# Fitting a nanobody to a ToxN/AbiQ family toxin

The target is a ToxN/AbiQ family toxin of a type III toxin-antitoxin system from Bacillota: MEYIAEIHSLSAKFFTDYPHSQYPEIAVKKNRPYSCLLIEYMDDLFICIPFRSHIRHPHAYHFKSSARSQRSQSGLDYTKSILIKDNAYIDATVPALVDQDEYKETMVNLPRIVQEVFSYISDYRDDLNEVRKLHPREWQRRYGRSTLPYFESFLRNTSASE

The starting nanobody, numbered sequentially along its chain: QVQLQESGGGLVQPGGSLRLSCAASGSISDRNAMGWYRQTPGNQRELVATIVFERFIFYADSLKGRFTISRENAENTVYLQMNSLKPEDTAIYYCKYEELLPFGKYEEYWGQGTQVTVSS

Predicted structure:
Amino acid sequence: MEYIAEIHSLSAKFFTDYPHSQYPEIAVKKNRPYSCLLIEYMDDLFICIPFRSHIRHPHAYHFKSSARSQRSQSGLDYTKSILIKDNAYIDATVPALVDQDEYKETMVNLPRIVQEVFSYISDYRDDLNEVRKLHPREWQRRYGRSTLPYFESFLRNTSASE
Amino acid sequence: QVQLQESGGGLVQPGGSLRLSCAASGSISDRNAMGWYRQTPGNQRELVATIVFERFIFYADSLKGRFTISRENAENTVYLQMNSLKPEDTAIYYCKYEELLPFGKYEEYWGQGTQVTVSS
């Protein structure tokens, strides 16, 4: 079955439940929708990957569509991914505002983006569950500015088999 | 090291069908993408279909509905079922295996290619 990904905005309900004061790595966008690529990670768990600018690390898909995109270092930032199980956190009624060339580049490169973000999240899940011992400096380098720790309850294997 | 063995190409009339097979052996990661690309003379290889992490399927838009990719995970083998073939589907079809390595690097392997010819 063909994999489906969509671009949506996060709803006001999400930011009510995840306020920036408690979740500082989740950015707040005044006057603009919080636009994300929505992809399914596993049953009922979705990844929302934000479109961002000024991404200066390798854990992202960096857009190459224009000189402006190259100068702004825009992309899909895997480190700021948001994990949700409740579709009330998605505003399906308002189209996300994404540059046309970035939209097209996203859709053409979906296989690469899925491979990269799933690898990043799977590495975090493995490190969280101590499948391997990670040095604290490496943990800080990989995850210290990531949103994934905010959603670790979805990623710990503390019950049911996987 | 990963080795890829392709089979199933050949000559077929328009409207016909072919099934391509690609078996991967060696050091296989479960965090791979396996799939098919095709190439005509003078052009770049283009995606046909791929399966990411052994379960997530992607198709080129123009081929949706005519081609079906599937995977036998126990044997690390992907299949491409090509139906309603047209002369413009004539190309060399390449199996690709790739996996993401640390620090954003990729390791990719290509099959030798198998010719598909659709002619009246």
């Amino acid at each position: 079955m063909e994999y489906i990904a969509e671009i949506h905005s996060l709803s006001a309900k999400f930011f009510t439940d995840y306020p920036h004061s408690q979740y500082p790595e989740i950015a707040v966008k005044k006057n603009r929708p919080y636009s994300c690529l929505l992809i399914e990670y596993m049953d009922d768990l979705f990844i929302c990957i934000p479109f961002r600018s000024h991404i200066r690390h390798p854990h992202a898909y960096h857009f190459k569509s224009s000189a402006r995109s190259q100068r702004s270092q825009s992309g899909l930032d895997y480190t700021k991914s948001i994990l949700i199980k409740d579709n009330a956190y998605i505003d399906a009624t308002v189209p996300a505002l994404v540059d046309q060339d970035e939209y097209k580049e996203t859709m053409v490169n979906l296989p690469r983006i899925v491979q990269e973000v799933f690898s990043y999240i799977s590495d975090y899940r493995d490190d969280l569950n101590e499948v391997r011992k990670l040095h604290p400096r490496e943990w800080q380098r990989r995850y210290g500015r990531s949103t994934l720790p905010y959603f670790e309850s979805f990623l710990r294997n503390t019950s049911a088999s996987e | 090291q990963v080795q890829l063995q392709e089979s199933g190409g050949g000559l077929v009339q328009p409207g016909g069908s072919l099934r391509l097979s690609c078996a991967a052996s060696g050091s296989i990661s479960d965090r791979n993408a396996m799939g098919w690309y095709r190439q005509t003379p003078g052009n770049q290889r283009e995606l046909v279909a791929t399966i990411v992490f052994e379960r997530f399927i992607f198709y080129a838009d123009s081929l949706k509905g005519r081609f079906t990719i599937s995977r036998e995970n126990a044997e690390n083998t992907v299949y491409l079922q090509m139906n309603s073939l047209k002369p413009e589907d004539t190309a060399i079809y390449y199996c690709k295996y790739e996996e993401l390595l640390p620090f954003g690097k990729y390791e990719e392997y290509w099959g030798q290619g198998t010719q598909v010819t659709v002619s009246s």

Every structure and outcome here is a computer prediction, and none has been confirmed by experiment.

## The loops along the target's helix

What happens when Val52Ile adds one carbon to a side chain in the binder's CDR2? The candidate is predicted to bind worse than the starting design. Ile52 rests against the target's Pro111 and Gln115, just as valine does. Elsewhere, binder Leu100 gains a contact with target Ser119, while binder Thr50 loses its contact with Pro111. The extra bulk may disturb the fit of neighbouring residues, and valine stays.

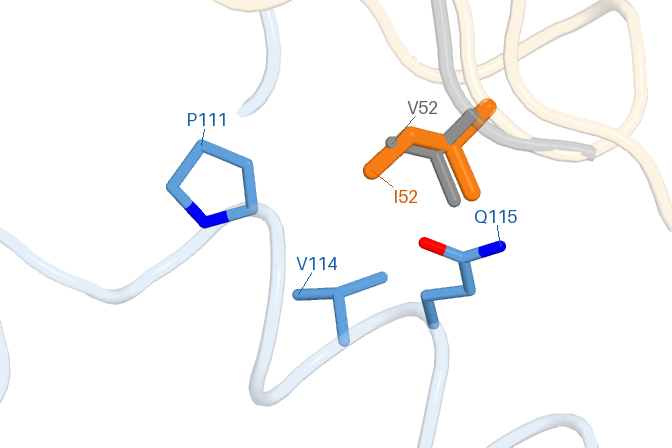
Val52Ile, with the old side chain in gray, the new one in orange, and the target's Pro111, Val114 and Gln115 in blue. Throughout, dashed lines are the polar contacts of just the one model drawn; the text follows the consensus of the predictions, so the two can differ.

How does Leu100Asn, which puts an amide of similar size into CDR3, affect the design? The modelled interaction gets far weaker. Leu100 lies against the target's Glu116, whereas the asparagine variant cannot be placed reliably on the target, so its contacts are unknown. Even a charged residue such as glutamate has a nonpolar stretch of carbons, and leucine plausibly covers that stretch better than an amide can.

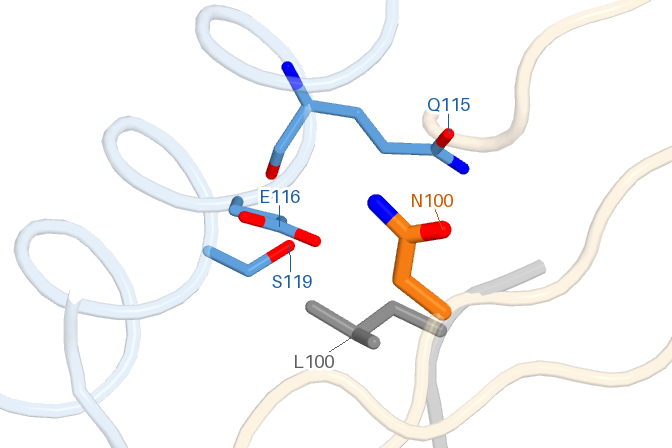
Leu100Asn laid onto the earlier design's pose, beside the target's Gln115, Glu116 and Ser119.

## The target's N-terminal segment and the surface around its Gln115

What does a large ring do in CDR2, as in Ile57Trp? This candidate comes out behind in the prediction. Ile57 makes a main-chain hydrogen bond with the backbone of the target's Tyr3. Trp57 keeps no lasting contact, and binder Tyr59 also parts from target Glu2. Tryptophan has the same backbone groups as isoleucine, so its bulk probably changes how this stretch of the binder lies.

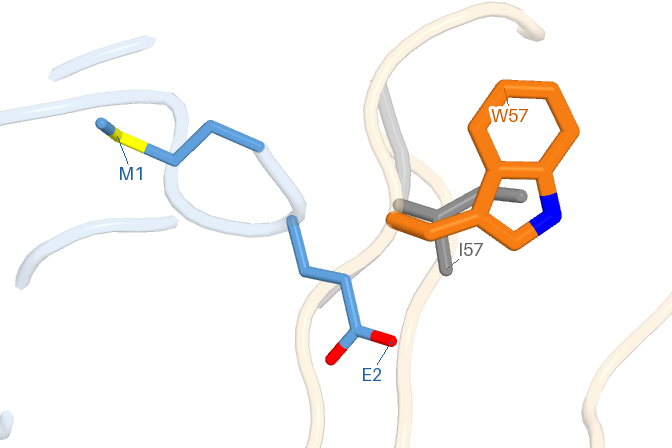
Ile57Trp near the target's Met1 and Glu2.

And what of Phe58Pro, one position along? The mutation is expected to reduce affinity. Phe58 sits among the target's Tyr3, Leu110, Pro111 and Val114, a hydrophobic patch that proline fails to engage. Binder Phe53 also loses target Gln115, and binder Phe56 loses target Tyr3 and Phe118. The binder's Asn32, Leu47 and Val52 find new contacts on the helix, but these apparently do not make up for the lost aromatic packing.

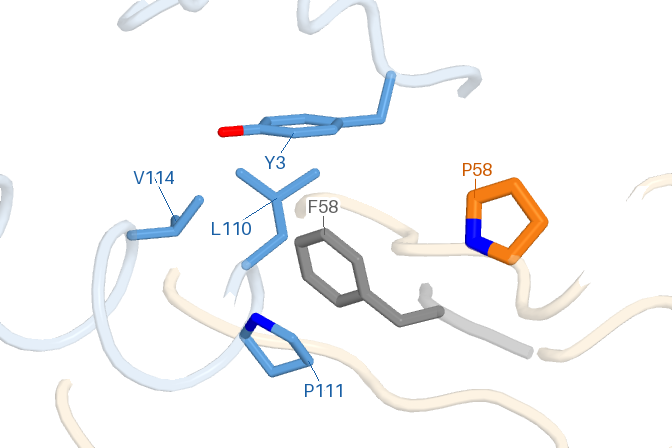
Phe58Pro with the target's Tyr3, Leu110, Pro111 and Val114.

Does it matter if Ala33Gln gives CDR1 a longer, polar side chain? Predicted binding stays about the same. Ala33 only grazes the target's Gln115, while Gln33 forms a hydrogen bond with it. Polar groups give up bonds to water in order to pair with each other, which may explain why the new bond brings no clear benefit. The mutation is not carried forward.

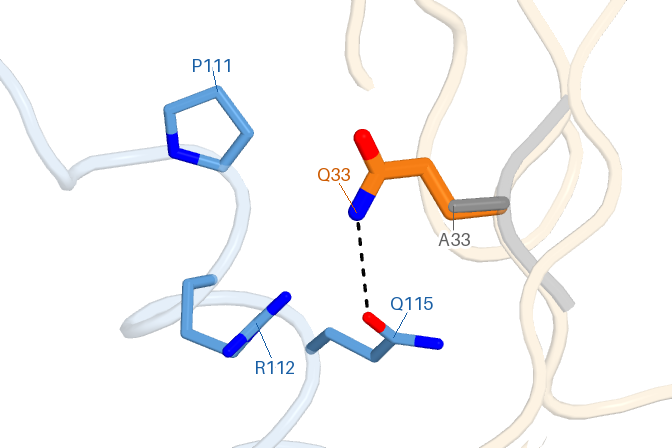
Ala33Gln beside the target's Pro111, Arg112 and Gln115.

What follows when Tyr106Leu trades a ring for a branched chain in CDR3? The candidate is less likely to bind, by the model. Tyr106 lies against the target's Arg112 and Glu116 and hydrogen-bonds to the latter. Leu106 merely brushes target Gln115, and binder Phe53 loses its contact with target Ser119. A broad, flat ring seems better suited to spanning those long charged side chains.

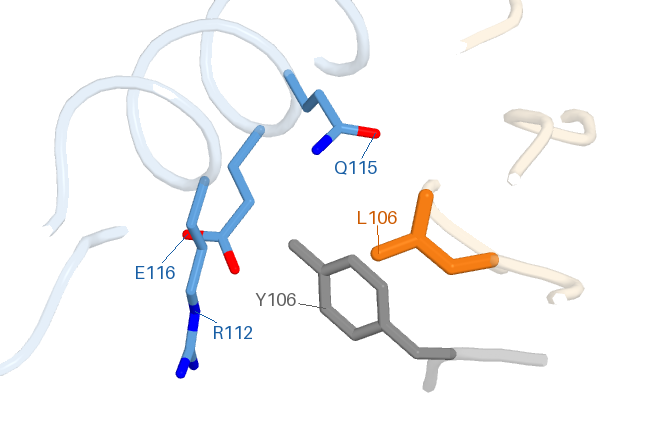
Tyr106Leu with the target's Arg112, Gln115 and Glu116.

How does Tyr59Thr, at the end of CDR2, compare? It is predicted to bind better, and it replaces the starting design as the running best. Tyr59 leans on the target's Glu2, whereas Thr59 hydrogen-bonds to that residue, with backbone atoms taking part. The salt bridge from binder Lys64 to Glu2 disappears. Close hydrogen bonding by a short side chain may be worth more here than that charge pair.

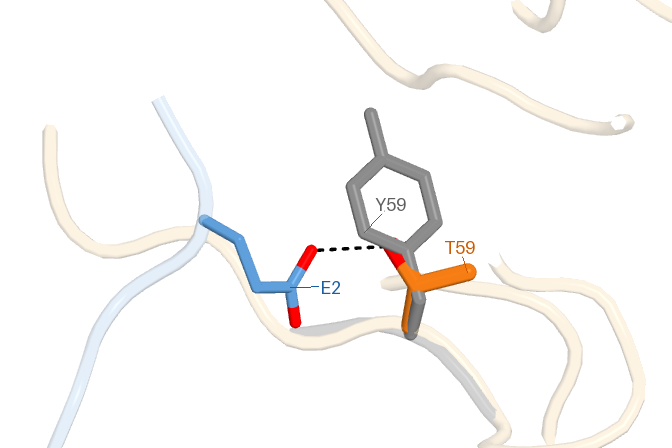
Tyr59Thr next to the target's Glu2.

## CDR1 and CDR2 against the helix and strand

With Thr59 in place, what comes of Asn32Ile/Thr50Trp, which makes both CDR1 and CDR2 more hydrophobic? The modelled interaction gets weaker than that of the running best. Position 32 still only skims the target's Gln115, and position 50 still meets its Pro111. Around them the packing rearranges: binder Val52 and Phe56 gain target Val114, Phe56 also reaches target Ile39, and binder Phe58 loses target Tyr3 and Val114. These mixed changes do not clearly explain the result, and neither mutation can be blamed alone.

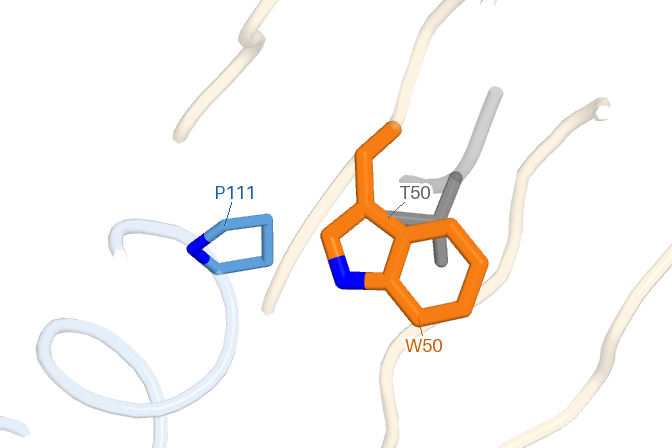
Thr50Trp beside the target's Pro111.

What is the effect of Arg31Glu/Leu100Ser, a charge reversal in CDR1 paired with a small polar residue in CDR3? The candidate is predicted to bind far worse. In the running best, Arg31 touches the target's Ser122 and forms salt bridges with its Asp123 and Asp126, while Leu100 covers its Gln115, Glu116 and Ser119. The variant has no trustworthy bound arrangement. Glutamate could repel the aspartates and serine could leave the helix uncovered, but the effects cannot be separated.

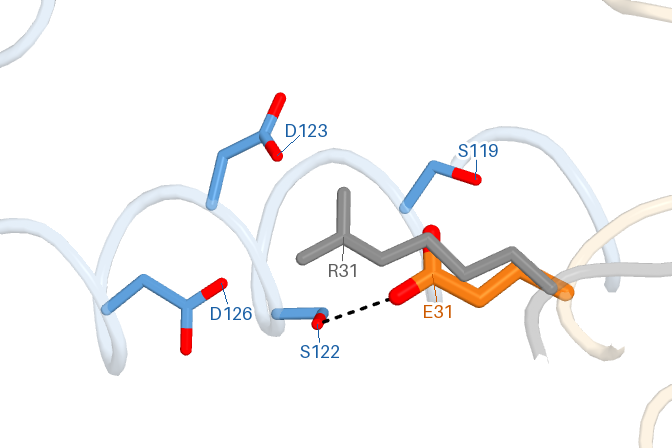
Arg31Glu with the target's Ser119, Ser122, Asp123 and Asp126.

What if CDR1 instead carries neutral amides, through Arg31Asn/Asn32Gln? This pair comes out far behind in the prediction. Asn31 hydrogen-bonds to the target's Ser119 and makes a backbone hydrogen bond with its Gln115, but the salt bridges to the aspartates are gone. Gln32, like Asn32, hardly reaches Gln115. Losing the charge pairing is the likeliest cause, although no candidate changes Arg31 alone.

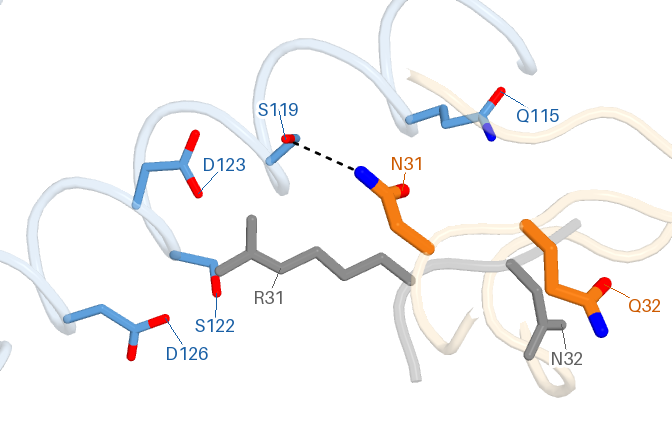
Arg31Asn/Asn32Gln along the target's Gln115, Ser119, Ser122, Asp123 and Asp126.

How does the design respond to Arg55Phe/Ile57Lys, which adds a ring and moves a positive charge within CDR2? The pair is expected to enhance affinity, and both mutations join Thr59 in the running best. Arg55 makes only glancing contact with the target's Tyr41 and Met42, whereas Phe55 settles against its Tyr41 and Phe118. Ile57 touches target Met1 and Glu2 and bonds to the backbone of target Tyr3, but Lys57 only skirts Glu2 and Tyr3.

Nearby, binder Val52 and Phe56 gain target Val114, Phe56 adds target Ile39, and binder Phe58 lets go of target Tyr3 and Val114. The new aromatic cluster is a plausible source of the gain, though the credit belongs to the pair. The backbone bond at position 57 is evidently dispensable in this setting.

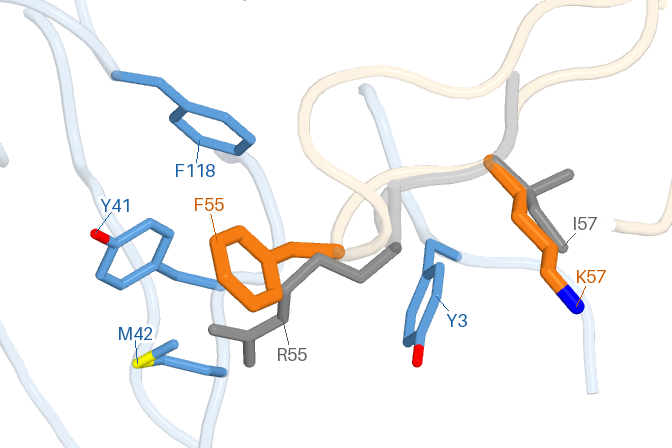
Arg55Phe/Ile57Lys, with the old binder laid onto the new pose, near the target's Tyr3, Tyr41, Met42 and Phe118.

What does Phe53Ile do, keeping this CDR2 position hydrophobic while changing its shape? The candidate is less likely to bind than the running best, by the model. Phe53 spans the target's Gln115, Phe118 and Ser119, while Ile53 reaches only Phe118. Binder Arg31 also loses target Ser122, and binder Asp30 comes near the similarly charged target Glu162. Isoleucine probably lacks the breadth to cover this turn of the helix.

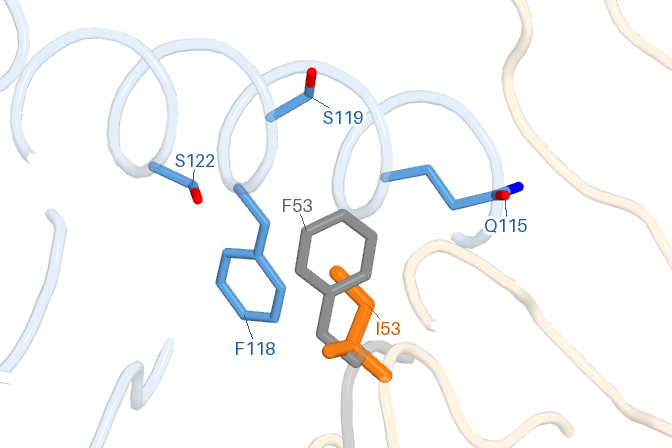
Phe53Ile with the target's Gln115, Phe118, Ser119 and Ser122.

## CDR3 and the middle of CDR2

What happens when Leu100Asp places a negative charge in CDR3? The mutation is expected to reduce affinity sharply. Leu100 rests on the target's Glu116, and with aspartate the prediction settles on no dependable pose. Repulsion from Glu116 may contribute, but neutral asparagine also fares very poorly here, so the loss of a nonpolar side chain is the explanation that fits both.

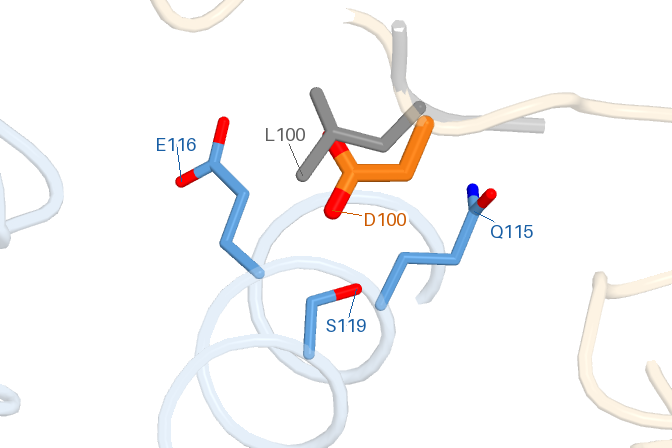
Leu100Asp laid onto the earlier design's pose, beside the target's Gln115, Glu116 and Ser119.

And if Glu99Lys reverses the charge next door? The modelled interaction gets weaker. Glu99 scarcely meets the target's Gln115, and Lys99 has no stable partner on the target. Yet binder Phe53 loses target Ser119, and binder Leu100 loses target Glu116. The effect looks indirect, perhaps because Glu99 helps position the loops that do make contact.

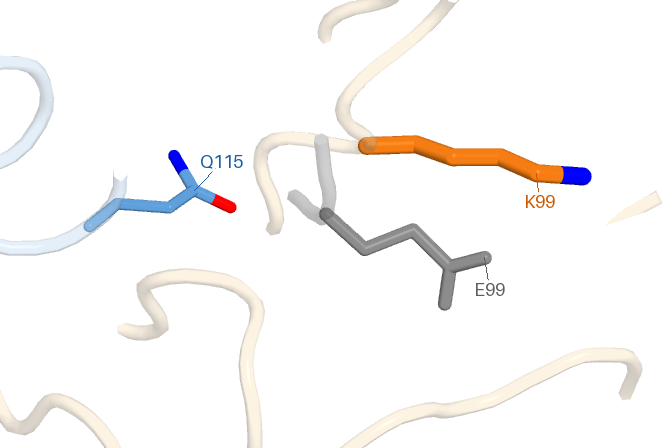
Glu99Lys near the target's Gln115.

What difference does it make when Tyr106Phe removes a hydroxyl from CDR3? This candidate comes out ahead in the prediction and becomes the running best. Tyr106 touches the target's Arg112 and hydrogen-bonds to its Glu116. Phe106 gives up that bond but lies across target Arg112, Gln115 and Glu116. Binder Glu98 also gains packing against Arg112, while binder Arg31 loses target Ser122. Taken with the leucine result, this suggests that the ring is what matters at position 106.

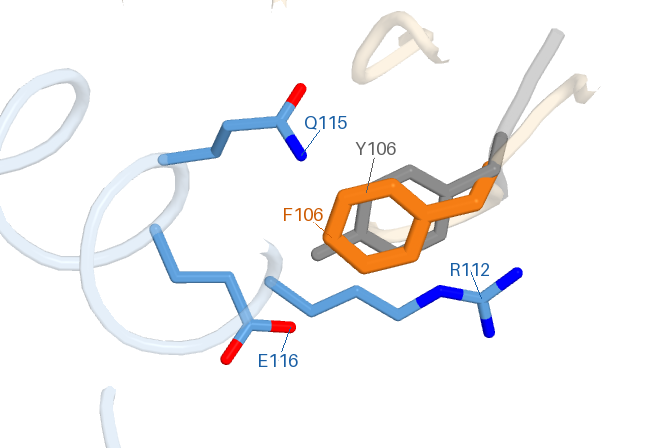
Tyr106Phe with the target's Arg112, Gln115 and Glu116.

What about adding a hydroxyl in CDR2, with Phe56Tyr? The candidate is predicted to bind far worse, and phenylalanine stays. Phe56 nestles among the target's Ile39, Val114 and Phe118. With Tyr56 the binder shifts, so that the ring meets target Tyr3, Glu40 and Phe118 and the residue hydrogen-bonds to the backbone of Glu40. Binder Phe55 loses target Tyr41 and Met42, and binder Ala33 loses target Gln115. The hydrophobic site probably cannot accommodate a hydroxyl, which finds a partner only at the expense of the surrounding packing.

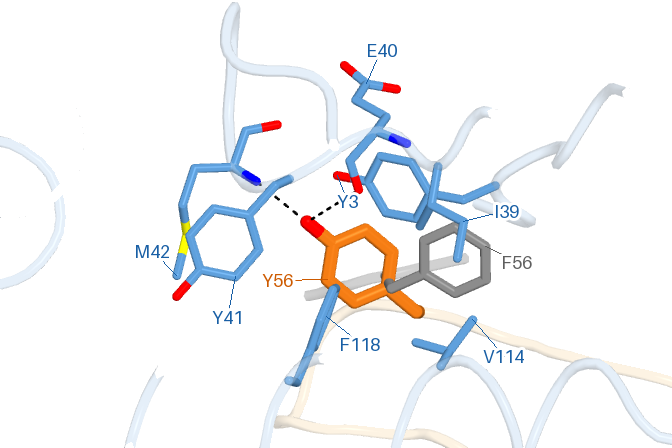
Phe56Tyr among the target's Tyr3, Ile39, Glu40, Tyr41, Met42, Val114 and Phe118.

## The interface as a whole

The best design overall carries Arg55Phe/Ile57Lys/Tyr59Thr/Tyr106Phe. It is predicted to bind far better than the starting nanobody, and its interface is modelled with confidence.

Its sequence is: QVQLQESGGGLVQPGGSLRLSCAASGSISDRNAMGWYRQTPGNQRELVATIVFEFFKFTADSLKGRFTISRENAENTVYLQMNSLKPEDTAIYYCKYEELLPFGKFEEYWGQGTQVTVSS

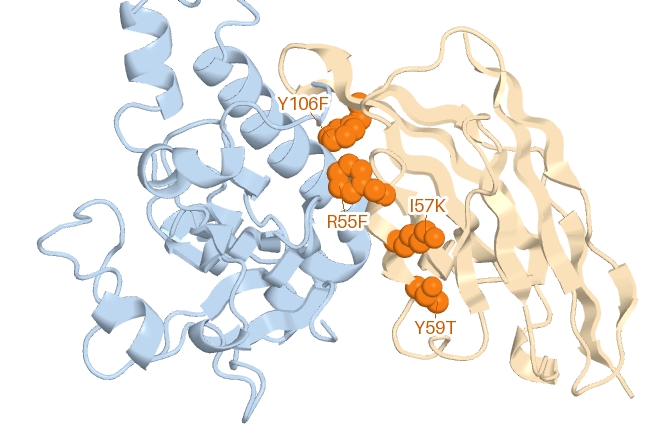
The whole final complex, with the target in pale blue, the binder in pale orange and the side chains that differ from the start as orange spheres.

The predictions favor a binder that covers the target's helix from Leu110 to Asp123, and the neighbouring strand, with a hydrophobic CDR2. The binder's compact Val52 and aromatic Phe53 sit around target Gln115 and Phe118. Its Phe55 meets target Tyr41, Met42 and Phe118, its Phe56 meets target Ile39, Val114 and Phe118, and its Phe58 meets target Ala5 and Leu110. In CDR3, the predictions favor leucine at 100 and phenylalanine at 106, even though the target surface beneath them is polar and charged.

Complementary charges border this core. Binder Arg31 pairs with target Asp123, and binder Glu98 and Glu108 pair with target Arg112, which also has the like-charged binder Lys96 nearby. The predictions further prefer threonine to tyrosine at binder position 59 and glutamate to lysine at 99, although neither position makes a steady contact in the final complex.

The changes they disfavor most are a polar residue at binder position 100, a hydroxyl on the ring at 56, and the paired mutations that remove Arg31. They also argue against losing the rings at 53, 58 or 106, enlarging Val52, or placing tryptophan at 57. An added hydrogen bond is no guarantee of better predicted binding on this target, particularly when it comes at the cost of the aromatic packing.